The starting design is a 116-residue nanobody that has no well-defined position on its target, an EVE domain protein from Marine Group I. Every structure and every gain or loss in binding described here is computed, and none has been checked by experiment.

Target sequence: MAAKTKNHYILVGDRKTWNISLREHVWGFSEKTKGFWTNCQIGDLVAFYVTSPMKKIIGFGIIDQKFENDDLLWTDEKLQKSAIWKYRINLKILHVQNNWRKGISPPKEIILNQGRKKFLLLCFIL

Starting nanobody: EVQLVESGGGLVQAGGSLRLFCAASGFTVSSYPIAWLRQAPGKRREWVALIMTLGLAFYADSVKDRFTISRDNAKNTVSLQMNSLKPEDTAIYFCARFDNGYFDLWGQGTQVTVSS

This is the structural model for those sequences.
């Protein structure tokens, strides 16, 4: 009778990656993380985690579209002249902290207990 | 039948505190993100706080450090502790369930009035 619990995701990237992704409203997955892209659904909630040294969740949004694109977007793609994260989602941004240092430190249980499969998928851009 | 019912609103002086409750029936609160939103007279409804299924909580910048959202799974409720209240916090407060990209279930709202 109760609805099944939906998976909600944490997108993990460094400061430079998030500066680009929040400006362009796009996130990307590689061949190694394509499984996550295949399984996520339009309408899913995602949190935005910025890696060390920040180590903060700075906001959240909704997956708005899924698409494939080979255009070079992130710094590492431009440096390598290769589309690394071809499997993409548009982000409908609901909230982002004005000052990222005032973001939320995630409980260790969430990071450690997301399962190795989910954690690997979310941490690829690291 | 699924529903949300807010309670705990009232009149309080500036600087005071108030705790709102959102009771759910017909579904389990821990299975959905639950939000508090508010609407002041003549203003658009605005988001205040969100608690995700894993317990991670988010706050609008205007209420951060003053408001705390929490969930009691045994009572099937979500609450909003509001401290250091200001006259600009005066509004009708709604709780809402997030599902499939939007807030699909709303309570009737509870009035909070903060006097100067």
């Amino acid at each position: 009778m109760a609805a099944k619990t939906k998976n909600h995701y944490i997108l993990v990237g460094d400061r430079k990656t998030w500066n680009i992704s929040l400006r362009e409203h796009v996130w990307g997955f590689s061949e190694k993380t394509k499984g996550f892209w295949t399984n996520c659904q339009i309408g899913d909630l995602v949190a935005f985690y910025v890696t060390s040294p920040m180590k903060k969740i700075i906001g959240f949004g909704i997956i708005d579209q899924k698409f494939e694109n080979d255009d070079l977007l992130w710094t590492d793609e431009k440096l390598q002249k290769s589309a690394i994260w071809k499997y993409r989602i548009n982000l409908k941004i609901l909230h982002v902290q004005n000052n990222w240092r005032k973001g939320i430190s995630p409980p260790k249980e969430i990071i450690l207990n997301q399962g190795r499969k989910k954690f690997l998928l979310l941490c690829f851009i690291l | 039948e699924v529903q949300l019912v807010e309670s705990g609103g009232g009149l309080v002086q500036a600087g005071g505190s108030l705790r709102l409750f959102c009771a759910a029936s017909g579904f389990t609160v821990s299975s959905y993100p639950i939000a508090w939103l508010r609407q002041a007279p003549g203003k658009r409804r605005e988001w205040v706080a969100l608690i995700m299924t894993l317990g991670l909580a988010f706050y609008a910048d205007s209420v951060k450090d003053r408001f705390t959202i929490s969930r009691d799974n045994a009572k099937n409720t979500v609450s909003l502790q509001m401290n250091s209240l200001k006259p600009e916090d005066t509004a009708i407060y709604f709780c809402a369930r997030f599902d499939n990209g939007y807030f699909d279930l709303w309570g009737q709202g509870t009035q909070v009035t903060v006097s100067s």

Residues are numbered sequentially along each chain, without an antibody scheme. All swaps are in the binder, whose binding loops are CDR1, CDR2 and CDR3.

Problem: With the starting design as the running best and no reliable contacts to consult, what does Phe58His in CDR2 do?

Solution: The swap is expected to hurt, so Phe58 stays. The variant has no clear placement either, leaving no contacts to explain the result.

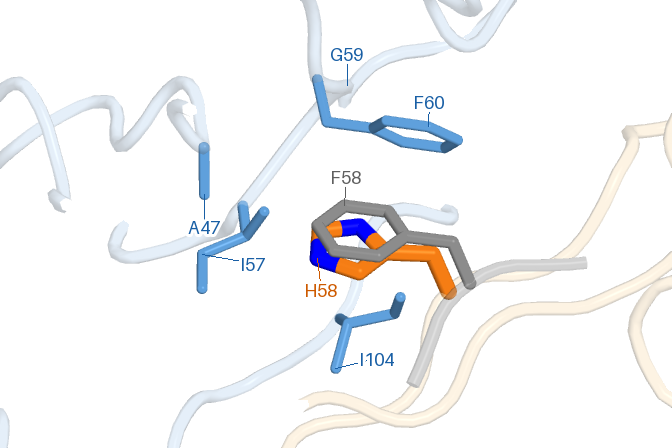
Phe58His, with the old side chain in gray, the new one in orange and target residues, including Ile57, Phe60 and Ile104, in blue. The close-ups each come from a single predicted structure, whose polar contacts are dashed; a bond that most other predictions lack is treated as absent in the text.

Problem: Met52 in CDR2 likewise has no known partners. How does Met52Trp fare?

Solution: Predicted binding is stronger, and this variant becomes the running best. The binder now takes a definite position, with Trp52 against the target's His8, Leu45, Val46 and Ala47. The broad, rigid indole probably anchors it on these largely nonpolar strand residues.

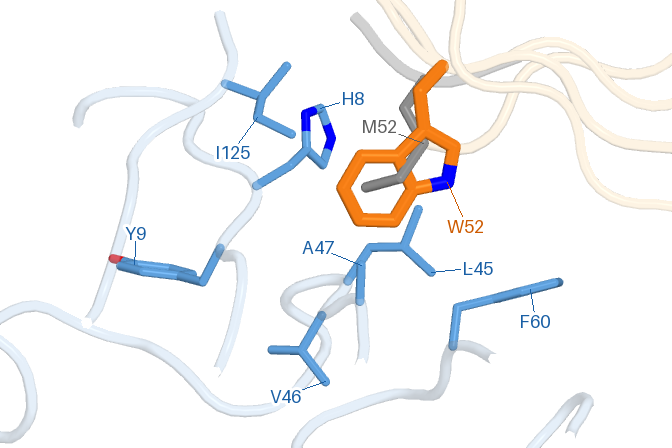
Met52Trp beside target residues including His8, Leu45, Val46 and Ala47.

Problem: In CDR2, Thr53 meets the target's Leu126, and Phe58 its Ile57, Phe60 and Ile104. What follows from Thr53Ile with Phe58Ser?

Solution: The pair scores below the running best and is dropped. Its placement is uncertain. Serine may leave a hydrophobic patch uncovered, though either swap could be responsible.

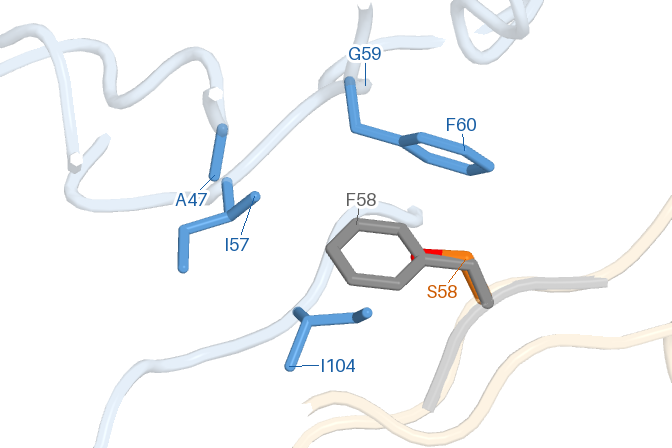
Phe58Ser laid onto the earlier design's pose, near target Ile57, Phe60 and Ile104.

Problem: What about Phe58Tyr alone, which adds a hydroxyl to the ring lying against target Ile57, Phe60 and Ile104?

Solution: It is predicted to diminish binding, and Phe58 remains. The binder no longer settles in a clear position, perhaps because burying a hydroxyl among nonpolar side chains is costly.

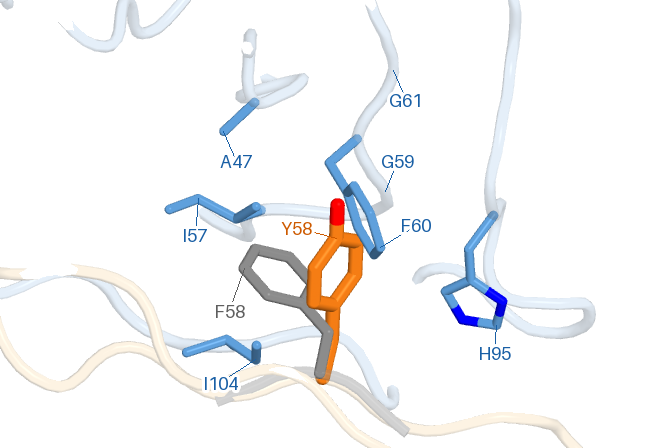
Phe58Tyr overlaid on the earlier pose, near target Ile57, Phe60, His95 and Ile104.

Problem: Gly101 in CDR3 forms a backbone-to-backbone hydrogen bond with target Gly43. What happens when Gly101Leu accompanies Phe58Tyr?

Solution: Predicted binding is weaker than for the running best, so neither is kept. No dependable pose emerges. Since the tyrosine is unfavorable alone, the leucine's own effect is unclear.

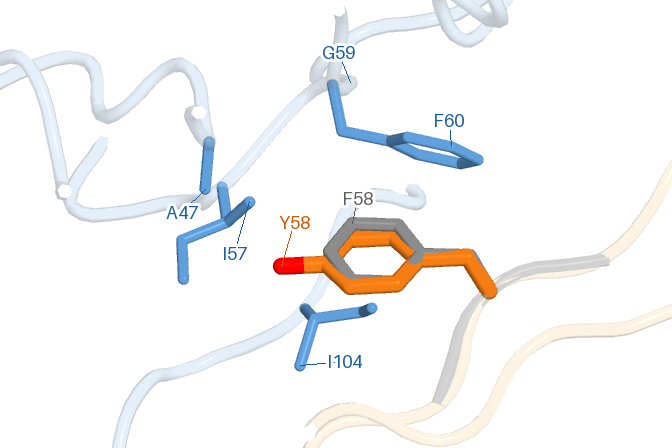
Phe58Tyr from this variant, placed on the earlier pose beside target Ile57, Phe60 and Ile104.

Problem: Pro33 in CDR1 rests against target His8 and Leu45, while Tyr59 in CDR2 grazes target His95. How does Pro33Lys with Tyr59Thr compare?

Solution: This combination is expected to hurt and is set aside. It cannot be placed reliably. A long, charged lysine may fit poorly beside Leu45, but its effect is not isolated.

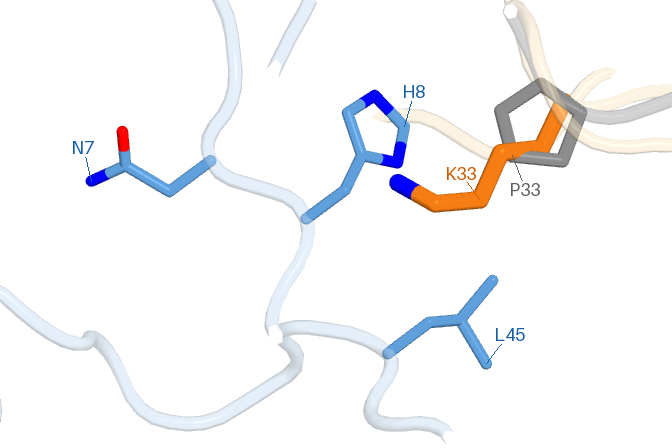
Pro33Lys with target Asn7, His8 and Leu45.

Problem: Gly55 in CDR2 makes no lasting contact with the target. Does Gly55Asn matter?

Solution: The variant scores above the running best and replaces it. Asn55 has no stable partner in this pose, but Trp52 gains a hydrogen bond to target His8. The benefit may be indirect, through a change in loop shape.

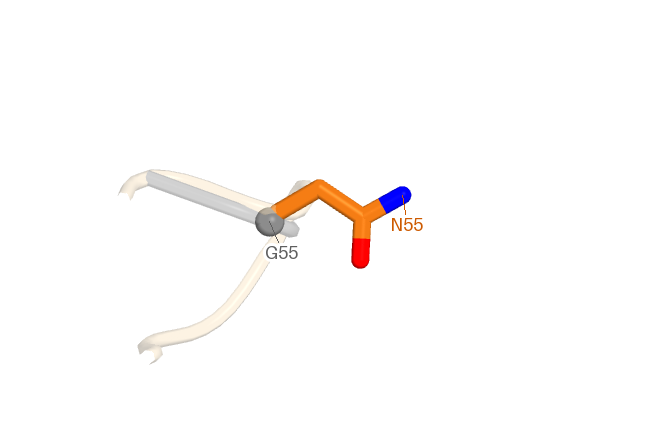
Gly55Asn, with no target residue near enough to draw.

Problem: Leu56 in CDR2 contacts target Ile57 and Pro107, and Phe98 in CDR3 contacts target Leu45 and Ile62. What do Leu56Tyr and Phe98Tyr do together?

Solution: Predicted binding is far weaker, and both are discarded. The binder loses its defined placement. Each swap brings bulk and a hydroxyl to a nonpolar contact, so either or both may fit badly.

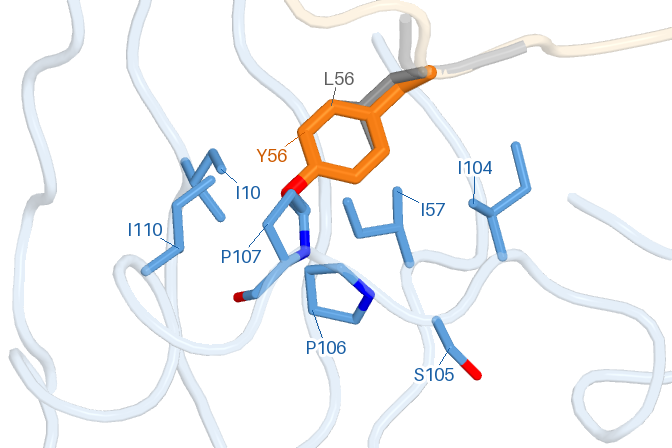
Leu56Tyr among target Ile57, Ile104, Pro107 and Ile110.

Problem: In the running best, Pro33 touches target Leu45 and Thr53 touches target His8. What if they trade identities, as Pro33Thr and Thr53Pro?

Solution: The pair is predicted to boost binding greatly, and both are carried forward. Thr33 keeps the Leu45 contact and hydrogen-bonds to His8, while Pro53 lies against that same histidine. Trp52 now reaches target Phe60, and Asn55 hydrogen-bonds to target Glu109. Lost are the hydrogen bonds from Trp52 to target His8 and from Asp61 to target Asn98, and Asp99's salt bridge with target Lys6. Threonine supplies a hydroxyl and proline may stiffen CDR2, but neither can be credited alone.

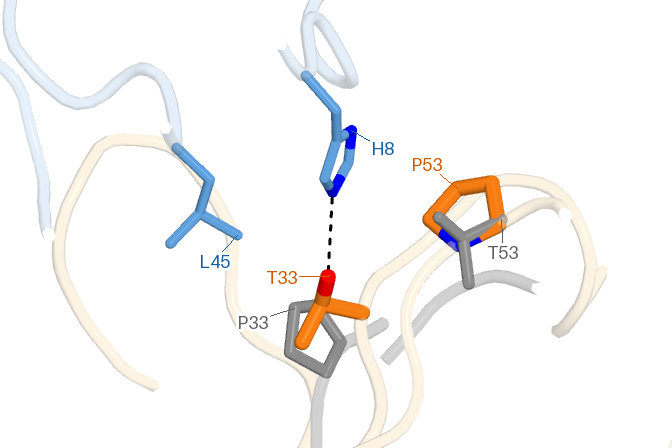
Pro33Thr and Thr53Pro with target His8 and Leu45.

Problem: In CDR3, Asp99 now lacks a consistent partner and Asn100 only brushes target Gly43. What comes of Asp99Ser with Asn100Arg?

Solution: Together they are expected to help, giving a new running best. Ser99 is still without a partner and Arg100 still only brushes Gly43, so the contacts do not explain the gain.

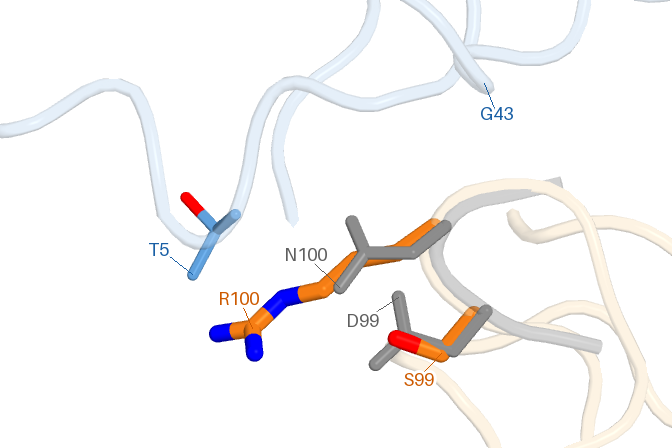
Asp99Ser and Asn100Arg with target Thr5 and Gly43.

Problem: Ser31 in CDR1 makes glancing contact with target His8. What does the extra methyl group of Ser31Thr do?

Solution: Predicted binding is about the same, so Ser31 stays. Thr31 leans on target Thr5, a contact that seems to add little.

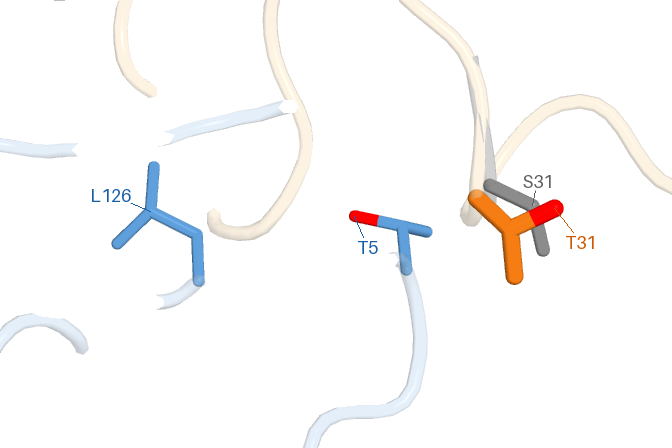
Ser31Thr with target Thr5 and Leu126.

Problem: Pro53 sits against target His8 and Leu126. How does an aromatic ring fare there, in Pro53Phe?

Solution: It scores far below the running best, and proline is retained. Phe53 reaches target His8, Ile110 and Leu121, while Asp61 and Lys64 gain hydrogen bonds to target Asn98 and Gln97, respectively. However, the bonds from Thr33 to target His8 and from Asn55 to target Glu109 disappear, as does Trp52's contact with target Phe60. The larger residue probably shifts the binder, costing more than its new contacts return.

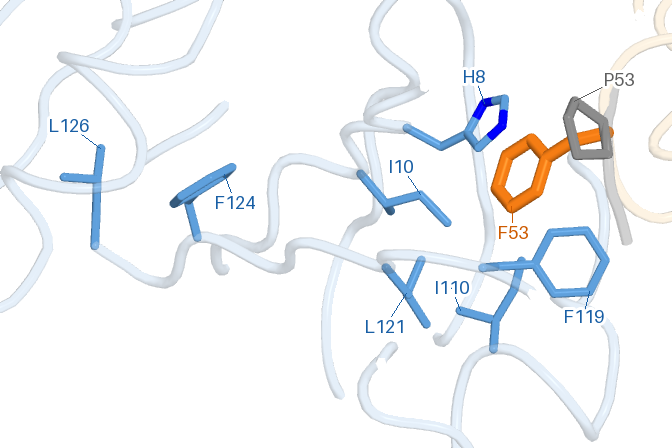
Pro53Phe among target His8, Ile110, Leu121 and Leu126.

Problem: With Pro53 on target His8 and Leu126, and Phe98 on target Leu45 and Ile62, what is the effect of Pro53Tyr plus Phe98Val?

Solution: The swaps are predicted to diminish binding sharply and are not kept. The pose becomes uncertain. Tyrosine may crowd position 53, as phenylalanine seems to, and valine may be too short at 98, though their shares cannot be separated.

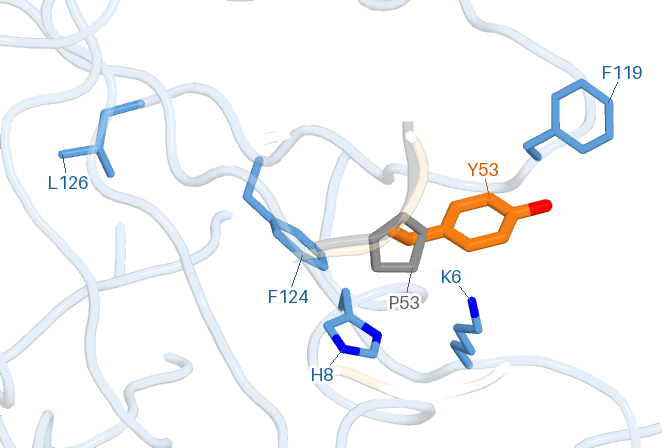
Pro53Tyr near target His8, Phe119, Phe124 and Leu126.

Problem: Tyr102 in CDR3 has no persistent target contact. What does Tyr102Asn change?

Solution: The variant scores roughly level with the running best, which stands. Asn102 finds no partner either, suggesting that this side chain contributes little to the interface.

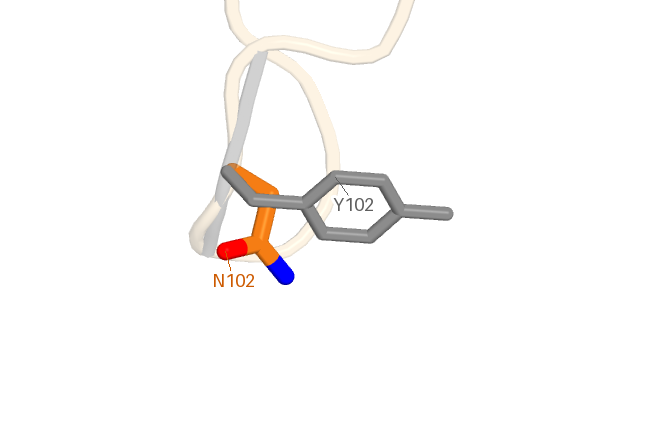
Tyr102Asn, with no target residue within drawing distance.

Problem: Leu50 in CDR2 touches target Phe60, and Gly101 has its backbone bond to target Gly43. How do Leu50Tyr and Gly101Asp fare?

Solution: They are expected to hurt and are left behind. Tyr50 still meets Phe60, and Arg100 gains packing against target Gln41 and Gly43, but Asp101 only skims target Gly43 and Ile62. The missing backbone bond, which may depend on glycine's flexibility, is a plausible cause, although Tyr50 may contribute.

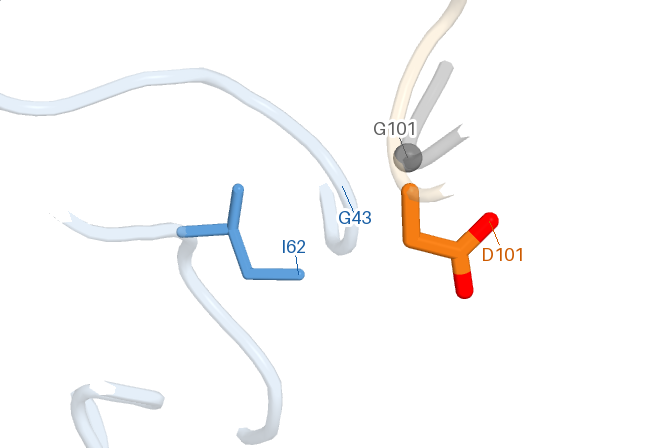
Gly101Asp with target Gly43 and Ile62.

Problem: Asn55 hydrogen-bonds to target Glu109, and Phe58 covers target Ile57, Gly59, Phe60 and Ile104. What results from Asn55His with Phe58Val?

Solution: Predicted binding is much weaker, so the running best holds. His55 lacks the Glu109 bond and merely grazes target Pro107, while Val58 reaches only Phe60 and Ile104. Trp52 also loses Phe60, although Thr33 and Arg100 gain packing against target His8 and Thr5, respectively. The lost bond and reduced hydrophobic coverage could both matter.

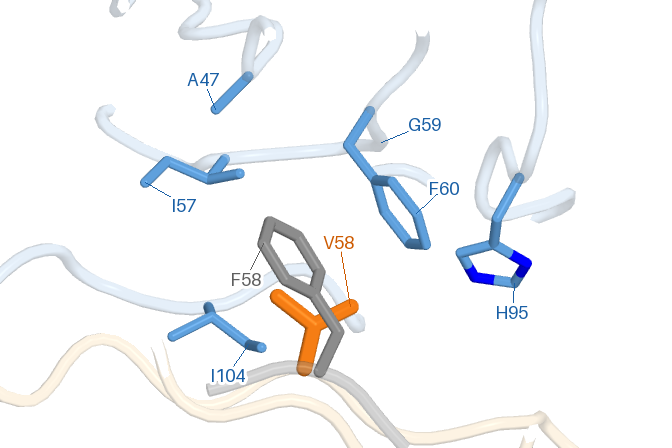
Phe58Val near target Ile57, Gly59, Phe60 and Ile104.

Problem: Ser30 in CDR1 lightly touches target Leu126. What does the more hydrophobic Ser30Val do?

Solution: It leaves predicted binding essentially unchanged and is not adopted. Val30 makes no sustained contact, so the position is probably peripheral.

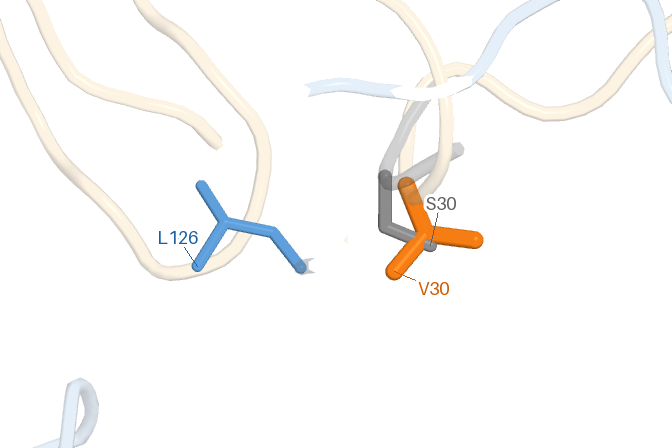
Ser30Val with target Leu126.

The best design overall carries Pro33Thr, Met52Trp, Thr53Pro, Gly55Asn, Asp99Ser and Asn100Arg. Its predicted binding is far stronger than the starting design's, and its modelled interface is well defined.

Final sequence: EVQLVESGGGLVQAGGSLRLFCAASGFTVSSYTIAWLRQAPGKRREWVALIWPLNLAFYADSVKDRFTISRDNAKNTVSLQMNSLKPEDTAIYFCARFSRGYFDLWGQGTQVTVSS

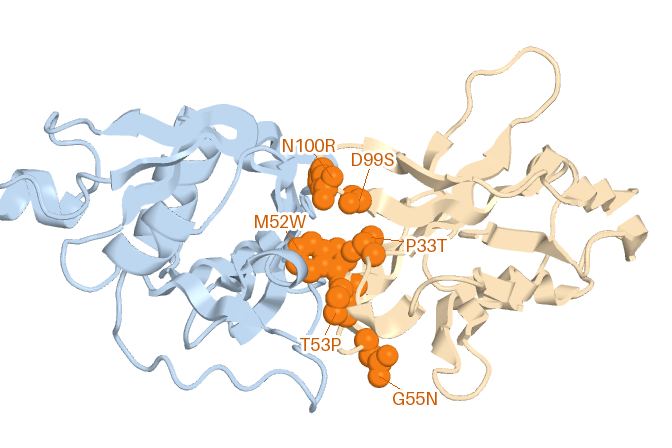
The whole final complex, with the target pale blue, the binder pale orange and the side chains that differ from the start as orange spheres.

Against this target, the predictions favor a hydrophobic CDR2 spread over largely nonpolar strands. Position 52 suits a broad tryptophan spanning target His8, Leu45, Val46, Ala47 and Phe60. Position 58 suits phenylalanine, against target Ile57, Gly59, Phe60 and Ile104, and every variant replacing it scores lower. The binder's Leu50, Leu54, Leu56, Phe98 and framework Trp47 extend this surface, while a compact proline at 53 fits against target His8 and Leu126.

Around that core, the favored design makes hydrogen bonds from Thr33 to target His8, from Asn55 to target Glu109, from framework Lys64 to the backbone of target Lys102, and between the backbones of Gly101 and target Gly43. Ser99 and Arg100 are favored as a pair for no evident structural reason, and the swaps tried at 30, 31 and 102 make little difference.

The predictions argue against added polarity at 58 and a bulky aromatic ring at 53. Less certainly, because the evidence comes from paired swaps, they also discourage shrinking 58 or 98, putting tyrosine at 50, 56 or 98, placing lysine at 33, and giving Gly101 a side chain.